User: The target is a YqaJ viral recombinase family protein.

Target sequence: MDKLNYLYENTPEYEVIRLNDRSEWLDRRQKRIGGSDASALIGMNHWKTKAELWDDKVAGIRKDISSPAIEYGTKAEEHIRALFALKHPDLDVQYEPDVILDSKLYDWMAYSPDGLLVDGGLRGIWECKTHLVHGKIDYAEWFDRIPNAYYIQILHGLLVTGFDFVILTAELRWPDGQARINEYRIERRAVTGDLEWLEETERSEIERWYKTKQRPPIEIKL

Starting minibinder sequence: MTSEEQKQAMLDIIQQGLFNVNDARAKLNDSEDSQQALAEAIERFNELIEAGKQLFKELKEREQ

In silico complex, binder last:
């Protein structure tokens, strides 16, 4: 009975896939478009082109490459979550490692939340980002807004889960050692148009990829 | 000092503890000194979190 509010359980919207370790998690995530893949799928990702994502998902060519920024973010997350939970005693902050949520509504979508939230009768997603700020323009993307790639990730997560809101916690660091924590709350009901747009945009791209088996052209960032 | 001021002061201390962990993690290398620095920062952060939990519980009880 006490587990009725535990969100890491199968629902009509998603299935919980529990994996044994990080290696199995990486293998499983290759089968679908995850939250961090969504911006690449639609051509809005600085770090991964559509062609690179196609190689991963359609051609099955995965690079197991880590970077200092990826390793930092992965390991920093648990401590940022602990502080977040303490700051928000009215939220039930839930987390299971090595889990993927497979969408039952959209068979190409999956999502790996950094946490799940219960806020009274509402259900939410917690997302955690760490970022090394490289100047004024870079920081401006975090001032009363979030970078587009992360916004797309949030929308993708809302499509998979059907939840009511997202809180994104961002640790922003500067080369001089300064750091800052920002929090952003996005309500599903405030972004329904963007959700409909993203679903159709992802569906169109995925259908093209699997119908044609044609690698997308190389993108040139301007 | 009000209860809200005490809560915020504790959160500021814990947030600095978080930044110290993440700074130690960013500087981690093969040296024992860097590994020990990270381990100590993590232990301190966990102690601060537990102290914060206890303080917030006590403050809530006094407000009732």
């Amino acid at each position: 009975m006490d587990k009725l509010n535990y969100l890491y359980e199968n629902t009509p919207e998603y299935e919980v896939i529990r994996l044994n370790d990080r290696s199995e998690w990486l293998d499983r995530r290759q089968k679908r478009i995850g939250g961090s893949d969504a911006s690449a799928l639609i051509g809005m990702n600085h770090w991964k082109t559509k062609a690179e994502l196609w190689d991963d998902k359609v051609a099955g060519i995965r690079k197991d490459i880590s970077s200092p920024a990826i390793e930092y973010g992965t390991k920093a997350e648990e401590h940022i979550r602990a502080l977040f939970a303490l700051k928000h005693p009215d939220l039930d902050v839930q987390y299971e490692p090595d889990v993927i949520l497979d969408s039952k509504l959209y068979d190409w979508m999956a999502y790996s939340p950094d946490g799940l939230l219960v806020d009274g009768g509402l259900r939410g997603i917690w997302e955690c980002k760490t970022h090394l700020v490289h100047g004024k323009i870079d920081y401006a993307e975090w001032f009363d807004r979030i970078p587009n790639a992360y916004y797309i990730q949030i929308l993708h997560g809302l499509l998979v889960t059907g939840f009511d809101f997202v809180i994104l916690t961002a640790e922003l660091r500067w080369p001089d050692g300064q750091a800052r924590i920002n929090e952003y709350r996005i309500e599903r009901r405030a972004v329904t148009g963007d959700l409909e747009w993203l679903e159709e945009t992802e569906r169109s791209e995925i259908e093209r990829w699997y119908k044609t088996k044609q690698r997308p052209p190389i993108e040139i960032k301007l | 000092m009000t209860s809200e001021e005490q809560k915020q002061a504790m959160l500021d201390i814990i947030q600095q503890g978080l930044f110290n962990v993440n700074d130690a993690r960013a500087k981690l290398n093969d040296s024992e000194d860097s590994q020990q620095a990270l381990a100590e920062a993590i232990e301190r952060f966990n102690e601060l979190i537990e102290a914060g939990k206890q303080l917030f519980k006590e403050l809530k009880e006094r407000e009732q």

Expert: Every structure and effect on binding here is a computed prediction, a plausible guess rather than a measurement.

User: In the first trial, is F19->W bad news for binding?

Expert: Yes, it is predicted to be very bad news. Binder F19, in helix 1, rests against target strand residues A179, R180 and I181. Tryptophan keeps A179 and I181 but trades R180 for target E171. Nearby, binder Q15, L18 and N22 lose their packing against target I181, I80 and E171, respectively. The larger ring probably unsettles this face of the helix, and the starting design remains the baseline.

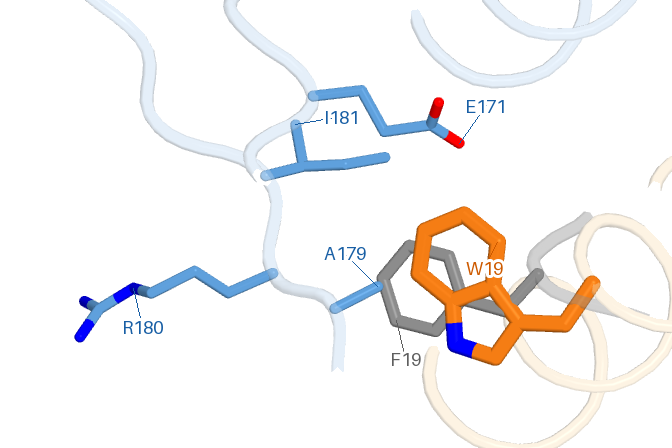
F19->W is shown with the old side chain in gray, the new one in orange and target E171, A179, R180 and I181 in blue. Throughout, dashed lines are the polar contacts of just the one model drawn; a bond that most other predictions lack is treated as absent in the text.

User: Is the F45->V variant worse at binding than the baseline?

Expert: Yes, far worse in the prediction. Binder F45, in helix 2, spans target H79 and A82, while valine reaches only H79. Binder N46 gains a hydrogen bond to that histidine, but binder I42 loses contact with it. A short, branched side chain apparently cannot replace the ring's broad surface, so F45 stays.

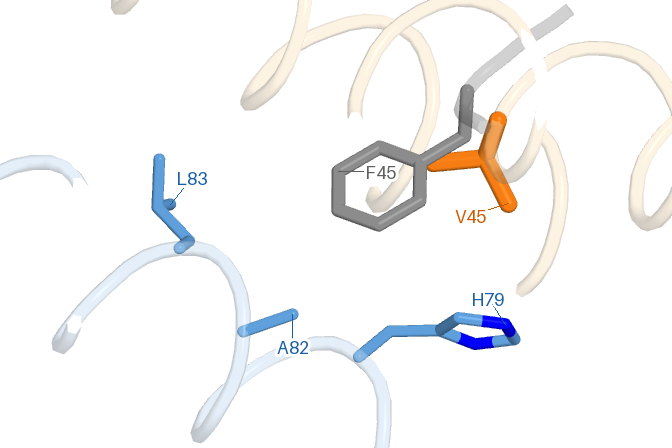
F45->V is shown beside target H79, A82 and L83.

User: Predict the outcome of L11->Y with G52->D on complex formation.

Expert: Complex formation is predicted to be strongly disfavoured. Binder L11, in helix 1, lies against target L86 and K87, and binder G52, in helix 2, just grazes L86. The variant cannot be placed reliably, so its contacts are unknown. A bulky ring or a charge beside the target's leucine could be responsible, but this trial cannot separate them. Neither edit is kept.

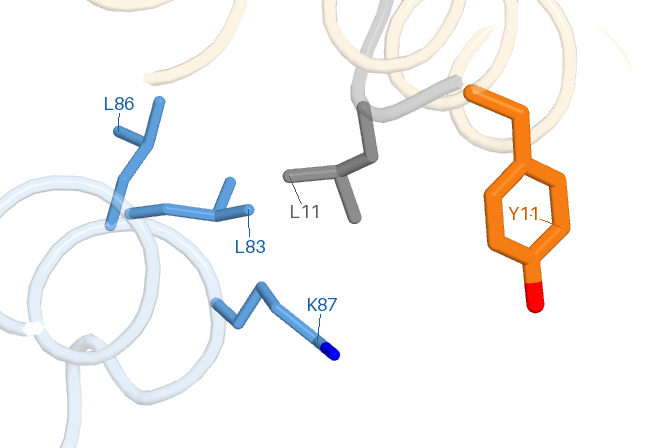
L11->Y is overlaid on the baseline pose near target L83, L86 and K87.

User: Do N22->Y and A26->G make this binder stickier?

Expert: No, it is expected to be much less sticky. In helix 1, binder N22 touches and hydrogen-bonds to target Y72 and E171. Tyrosine gives up those bonds, lying against target Y72 and A76 and bonding to the A76 backbone. Glycine removes binder A26's faint contact with target Y72 and R173, while binder L11 and Q15 lose target L86 and L83, respectively. The ring may displace the helix, or glycine may loosen it. Both edits are dropped.

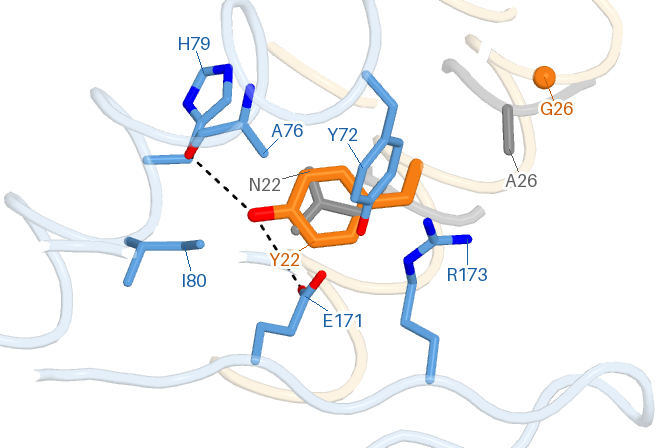
N22->Y and A26->G appear with target Y72, A76, H79, I80, E171 and R173.

User: Is F56->L bad news for binding?

Expert: No, it is predicted to be neither good nor bad. Either side chain at this position in binder helix 2 meets target L86, suggesting that an aromatic ring is unnecessary. Binder Q15 also gains a hydrogen bond to target K87, without evident benefit. The baseline keeps F56.

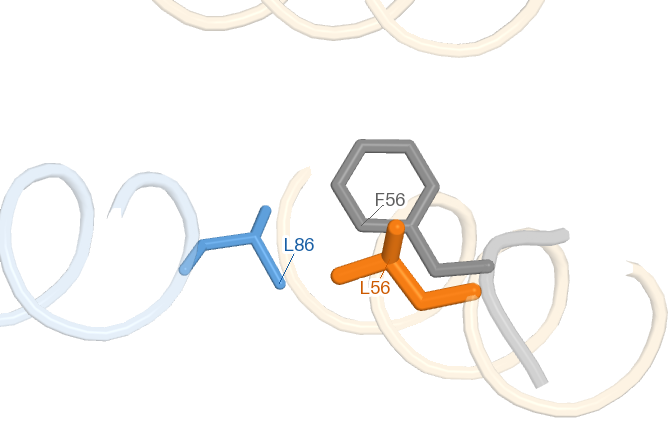
F56->L is shown next to target L86.

User: Does the L11->R variant bind worse than the baseline?

Expert: Yes, its predicted binding is far worse. Binder L11 offers a nonpolar surface to target L86 and K87, whereas the arginine variant has no dependable placement. Arginine plausibly puts an unwelcome charge beside a leucine and an already positive lysine. L11 is retained.

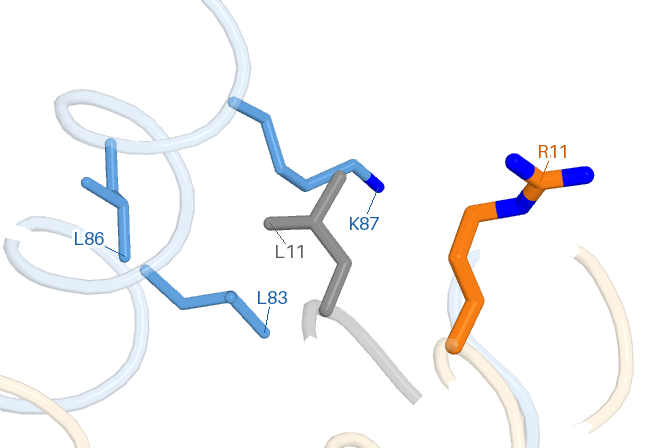
L11->R is superimposed on the baseline pose beside target L83, L86 and K87.

User: What do A26->Y and F45->P together do to complex formation?

Expert: They are predicted to disfavour it heavily. Binder A26 only skims target Y72 and R173, while binder F45 covers target H79 and A82. The variant's position is too uncertain to assign new contacts. Proline removes the ring and tends to break helices, making it a likely culprit, although crowding by tyrosine could contribute. Neither edit carries forward.

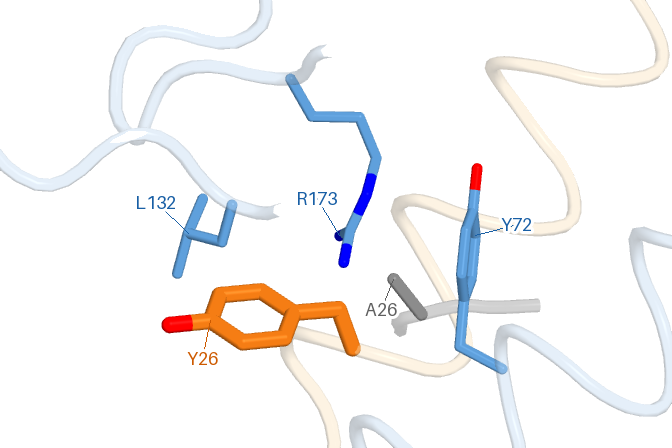
A26->Y is shown near target Y72, L132 and R173.

User: Does I14->K make the binder stickier to the target?

Expert: No, it is modelled as far less sticky. Binder I14, in helix 1, leans on target L83, and no trustworthy arrangement emerges with lysine. The likely cost is bringing a charged group, which prefers water, against a hydrophobic patch. The baseline is unchanged.

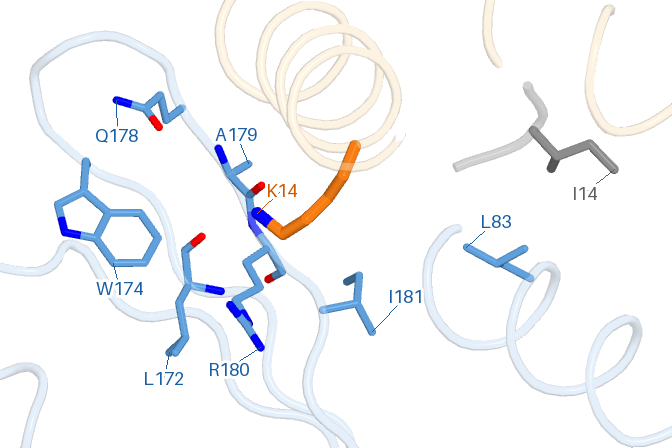
I14->K is laid onto the baseline pose, with target residues including L83, A179, R180 and I181.

User: Is N22->L with E43->A bad news for binding?

Expert: No, the prediction is good news, and the pair becomes the new baseline. Binder L22 loses asparagine's hydrogen bonds to target Y72 and E171, yet still touches both and adds target A76. Binder position 43, in helix 2, has no lasting target contact before or after. Nonpolar packing at 22 may be worth more than the lost bonds, but both new residues also suit helices, and neither edit can take sole credit.

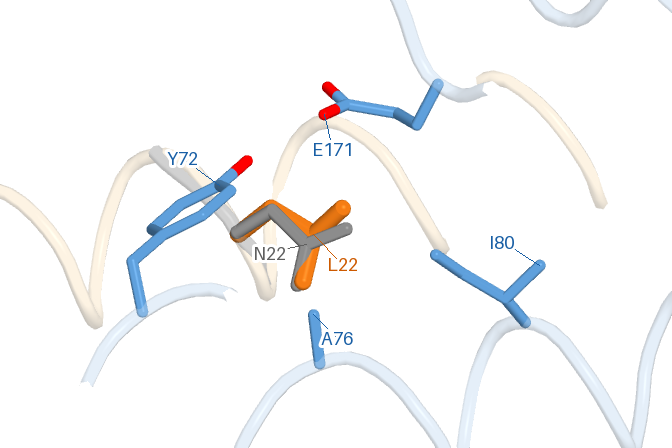
N22->L is shown among target Y72, A76, I80 and E171.

User: Is the I14->A variant worse at binding than this baseline?

Expert: No, it is predicted to bind better, and the edit is kept. Where binder I14 presses against target L83, alanine only brushes L83 and L86. Meanwhile, binder I49 in helix 2 gains contact with target L86. The smaller side chain may let the helices settle more comfortably, so giving up a local contact can benefit the interface as a whole.

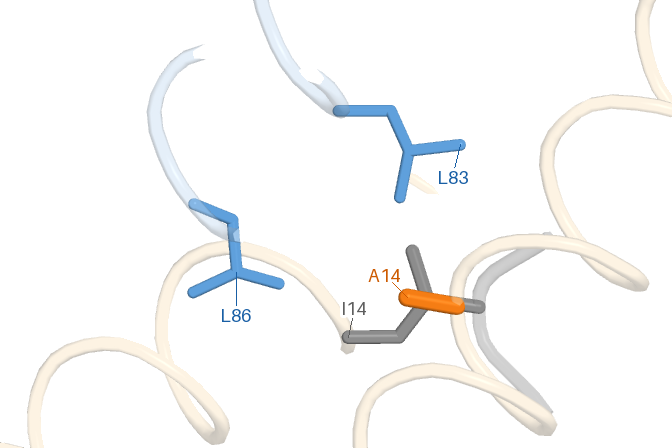
I14->A is shown beside target L83 and L86.

User: Predict how F56->D affects complex formation.

Expert: It is predicted to leave complex formation essentially unaffected. Binder F56 rests on target L86, whereas aspartate makes only glancing contact with target L86 and P89. Since leucine is also tolerated, this position probably lies at the rim, where a charge can remain in water. F56 stays in the baseline.

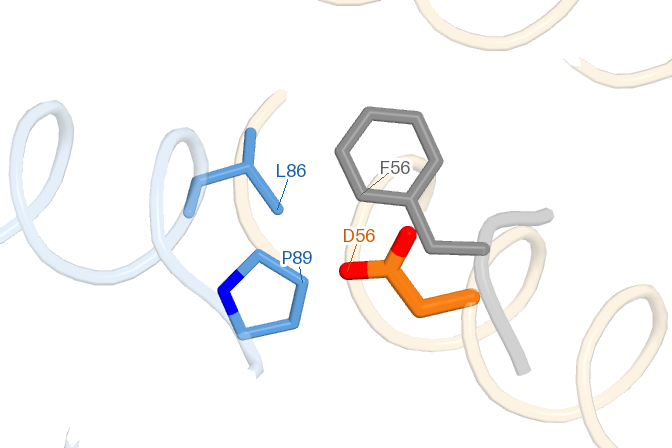
F56->D appears with target L86 and P89.

User: Do Q15->D and L18->S make the binder stickier?

Expert: No, much less sticky, according to the prediction. In helix 1, binder Q15 meets target L83 and I181, and binder L18 nestles among target H79, I80 and L83. The variant has no reliable bound arrangement. Both edits put shorter, polar side chains against a largely hydrophobic surface, which probably costs packing, though their separate effects are unknown. Both are discarded.

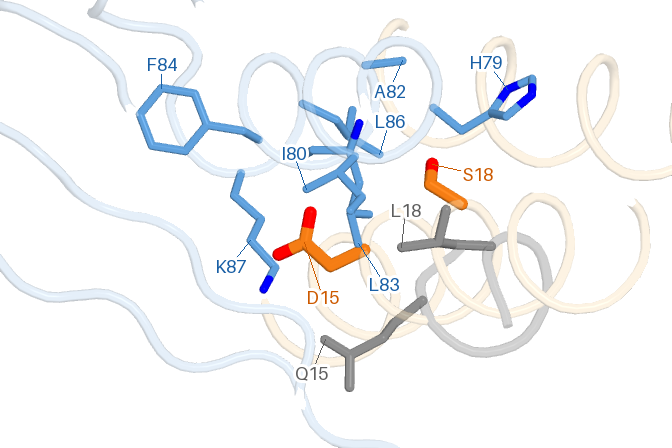
Q15->D and L18->S are overlaid on the baseline pose, with target residues including H79, I80 and L83.

User: Is R25->W bad news for binding?

Expert: No, the computed effect is neither good nor bad. In this baseline, binder R25 in helix 1 lies along target K75, and tryptophan does the same. Exchanging the charge for a large ring brings no new partner, and R25 remains.

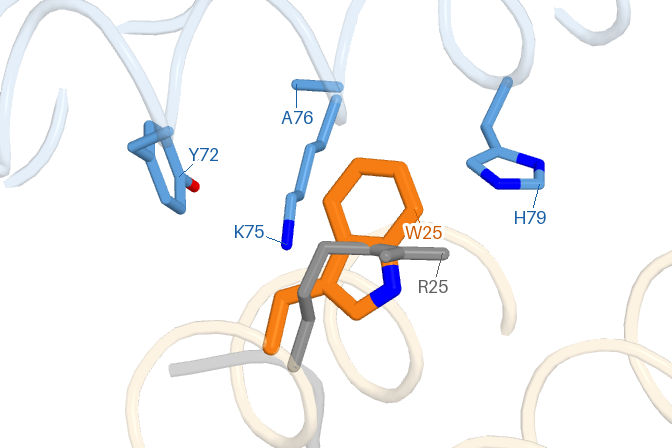
R25->W is shown with target Y72, K75, A76 and H79.

User: Is the R25->I variant a worse binder than the baseline?

Expert: No, its predicted binding is better, and it becomes the baseline. Isoleucine keeps the contact with target K75 and adds target Y72. Binder L22 now reaches target I80, binder A26 meets target Y72, and binder loop residue L28 meets target K75. Because tryptophan also removes the charge without helping, the gain probably depends on a compact hydrophobic shape that lets this end of the helix sit closer.

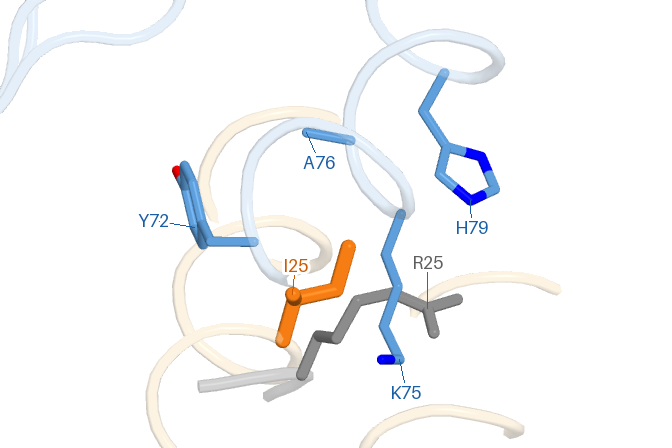
R25->I is shown with target Y72, K75, A76 and H79.

User: What is the outcome of A14->V with S34->A for complex formation?

Expert: Complex formation is predicted to stay about the same. Valine turns binder A14's light touch on target L83 and L86 into firmer contact, but binder F45 loses L83. Binder position 34, in helix 2, has no persistent target contact either way. The gain and loss may cancel, and neither edit is adopted.

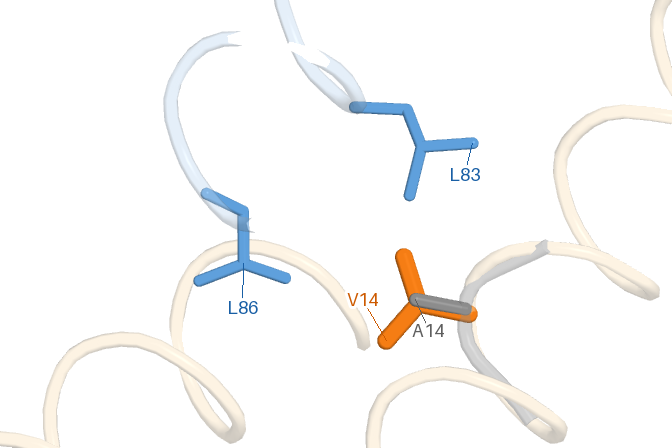
A14->V is shown beside target L83 and L86.

User: Does L22->Y make this binder stickier?

Expert: No, it is expected to be far less sticky, so L22 stays. Binder L22 fits among target Y72, A76, I80 and E171, and tyrosine retains all but Y72. Binder A26 also loses Y72, and binder L28 loses target K75, although binder I49 gains target L83. The ring seems to prop this end of the helix away. That fits the earlier trial containing N22->Y, and here tyrosine is the only edit.

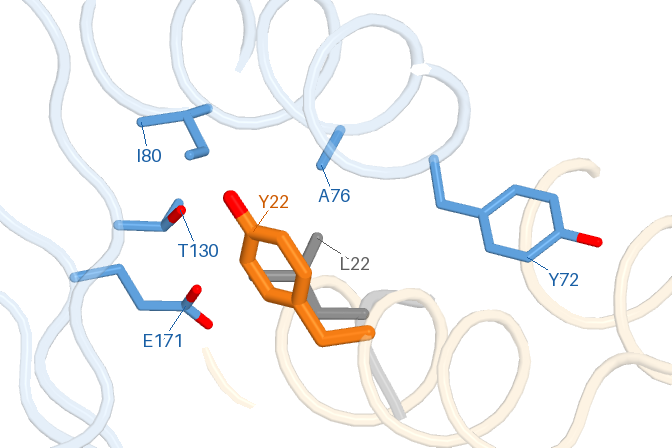
L22->Y appears among target Y72, A76, I80, T130 and E171.

User: Is E32->P bad news for binding?

Expert: No, it is predicted to make little difference. Neither residue at binder position 32 engages the target consistently. The site is at the beginning of helix 2, where proline is generally easier to accommodate than in the middle, which may explain the tolerance. The baseline keeps E32.

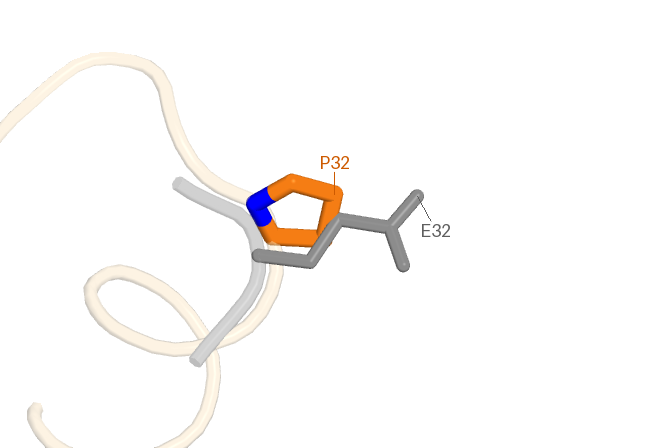
E32->P is shown with no target residue close enough to draw.

User: Which design is best overall?

Expert: It is the baseline carrying I14->A, N22->L, R25->I and E43->A. It is predicted to bind far better than the starting design, with a confidently modelled interface.

Final sequence: MTSEEQKQAMLDIAQQGLFNVLDAIAKLNDSEDSQQALAEAIARFNELIEAGKQLFKELKEREQ

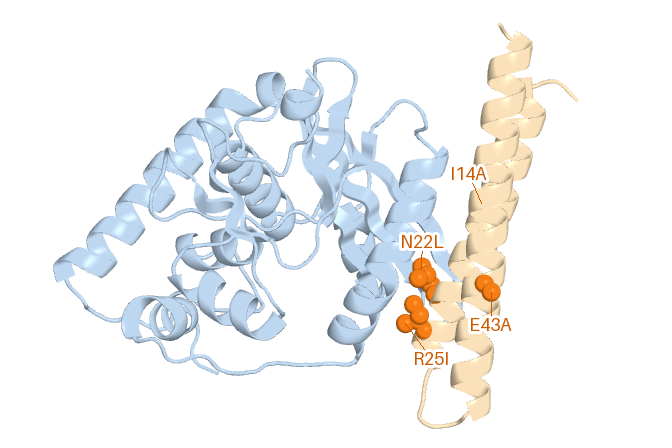
The whole final complex is shown with the target in pale blue, the binder in pale orange and side chains that differ from the start as orange spheres.

User: What does this target want from a binder?

Expert: The predictions favour a mostly hydrophobic face with carefully sized side chains. On binder helix 1, L11 meets target L86 and K87, Q15 and L18 share target L83, and L18 extends to target H79 and I80. Binder F19 covers the target strand from A179 to I181. On helix 2, binder F45 spans target H79, A82 and L83, flanked by binder I42 and I49.

They also favour a small nonpolar residue at binder position 14 and aliphatic ones at 22 and 25, facing the region around target Y72. The evidence for isoleucine at 25 is direct, while leucine's advantage over asparagine at 22 is seen only alongside E43->A. Binder positions 32 and 56 tolerate the replacements tried.

The predictions argue against positive charge at binder positions 11 and 14, tryptophan at 19, tyrosine at 22, loss of the ring at 45, and short polar residues at 15 and 18 together. They tend to favour side chains that fit while letting their neighbours reach the target too.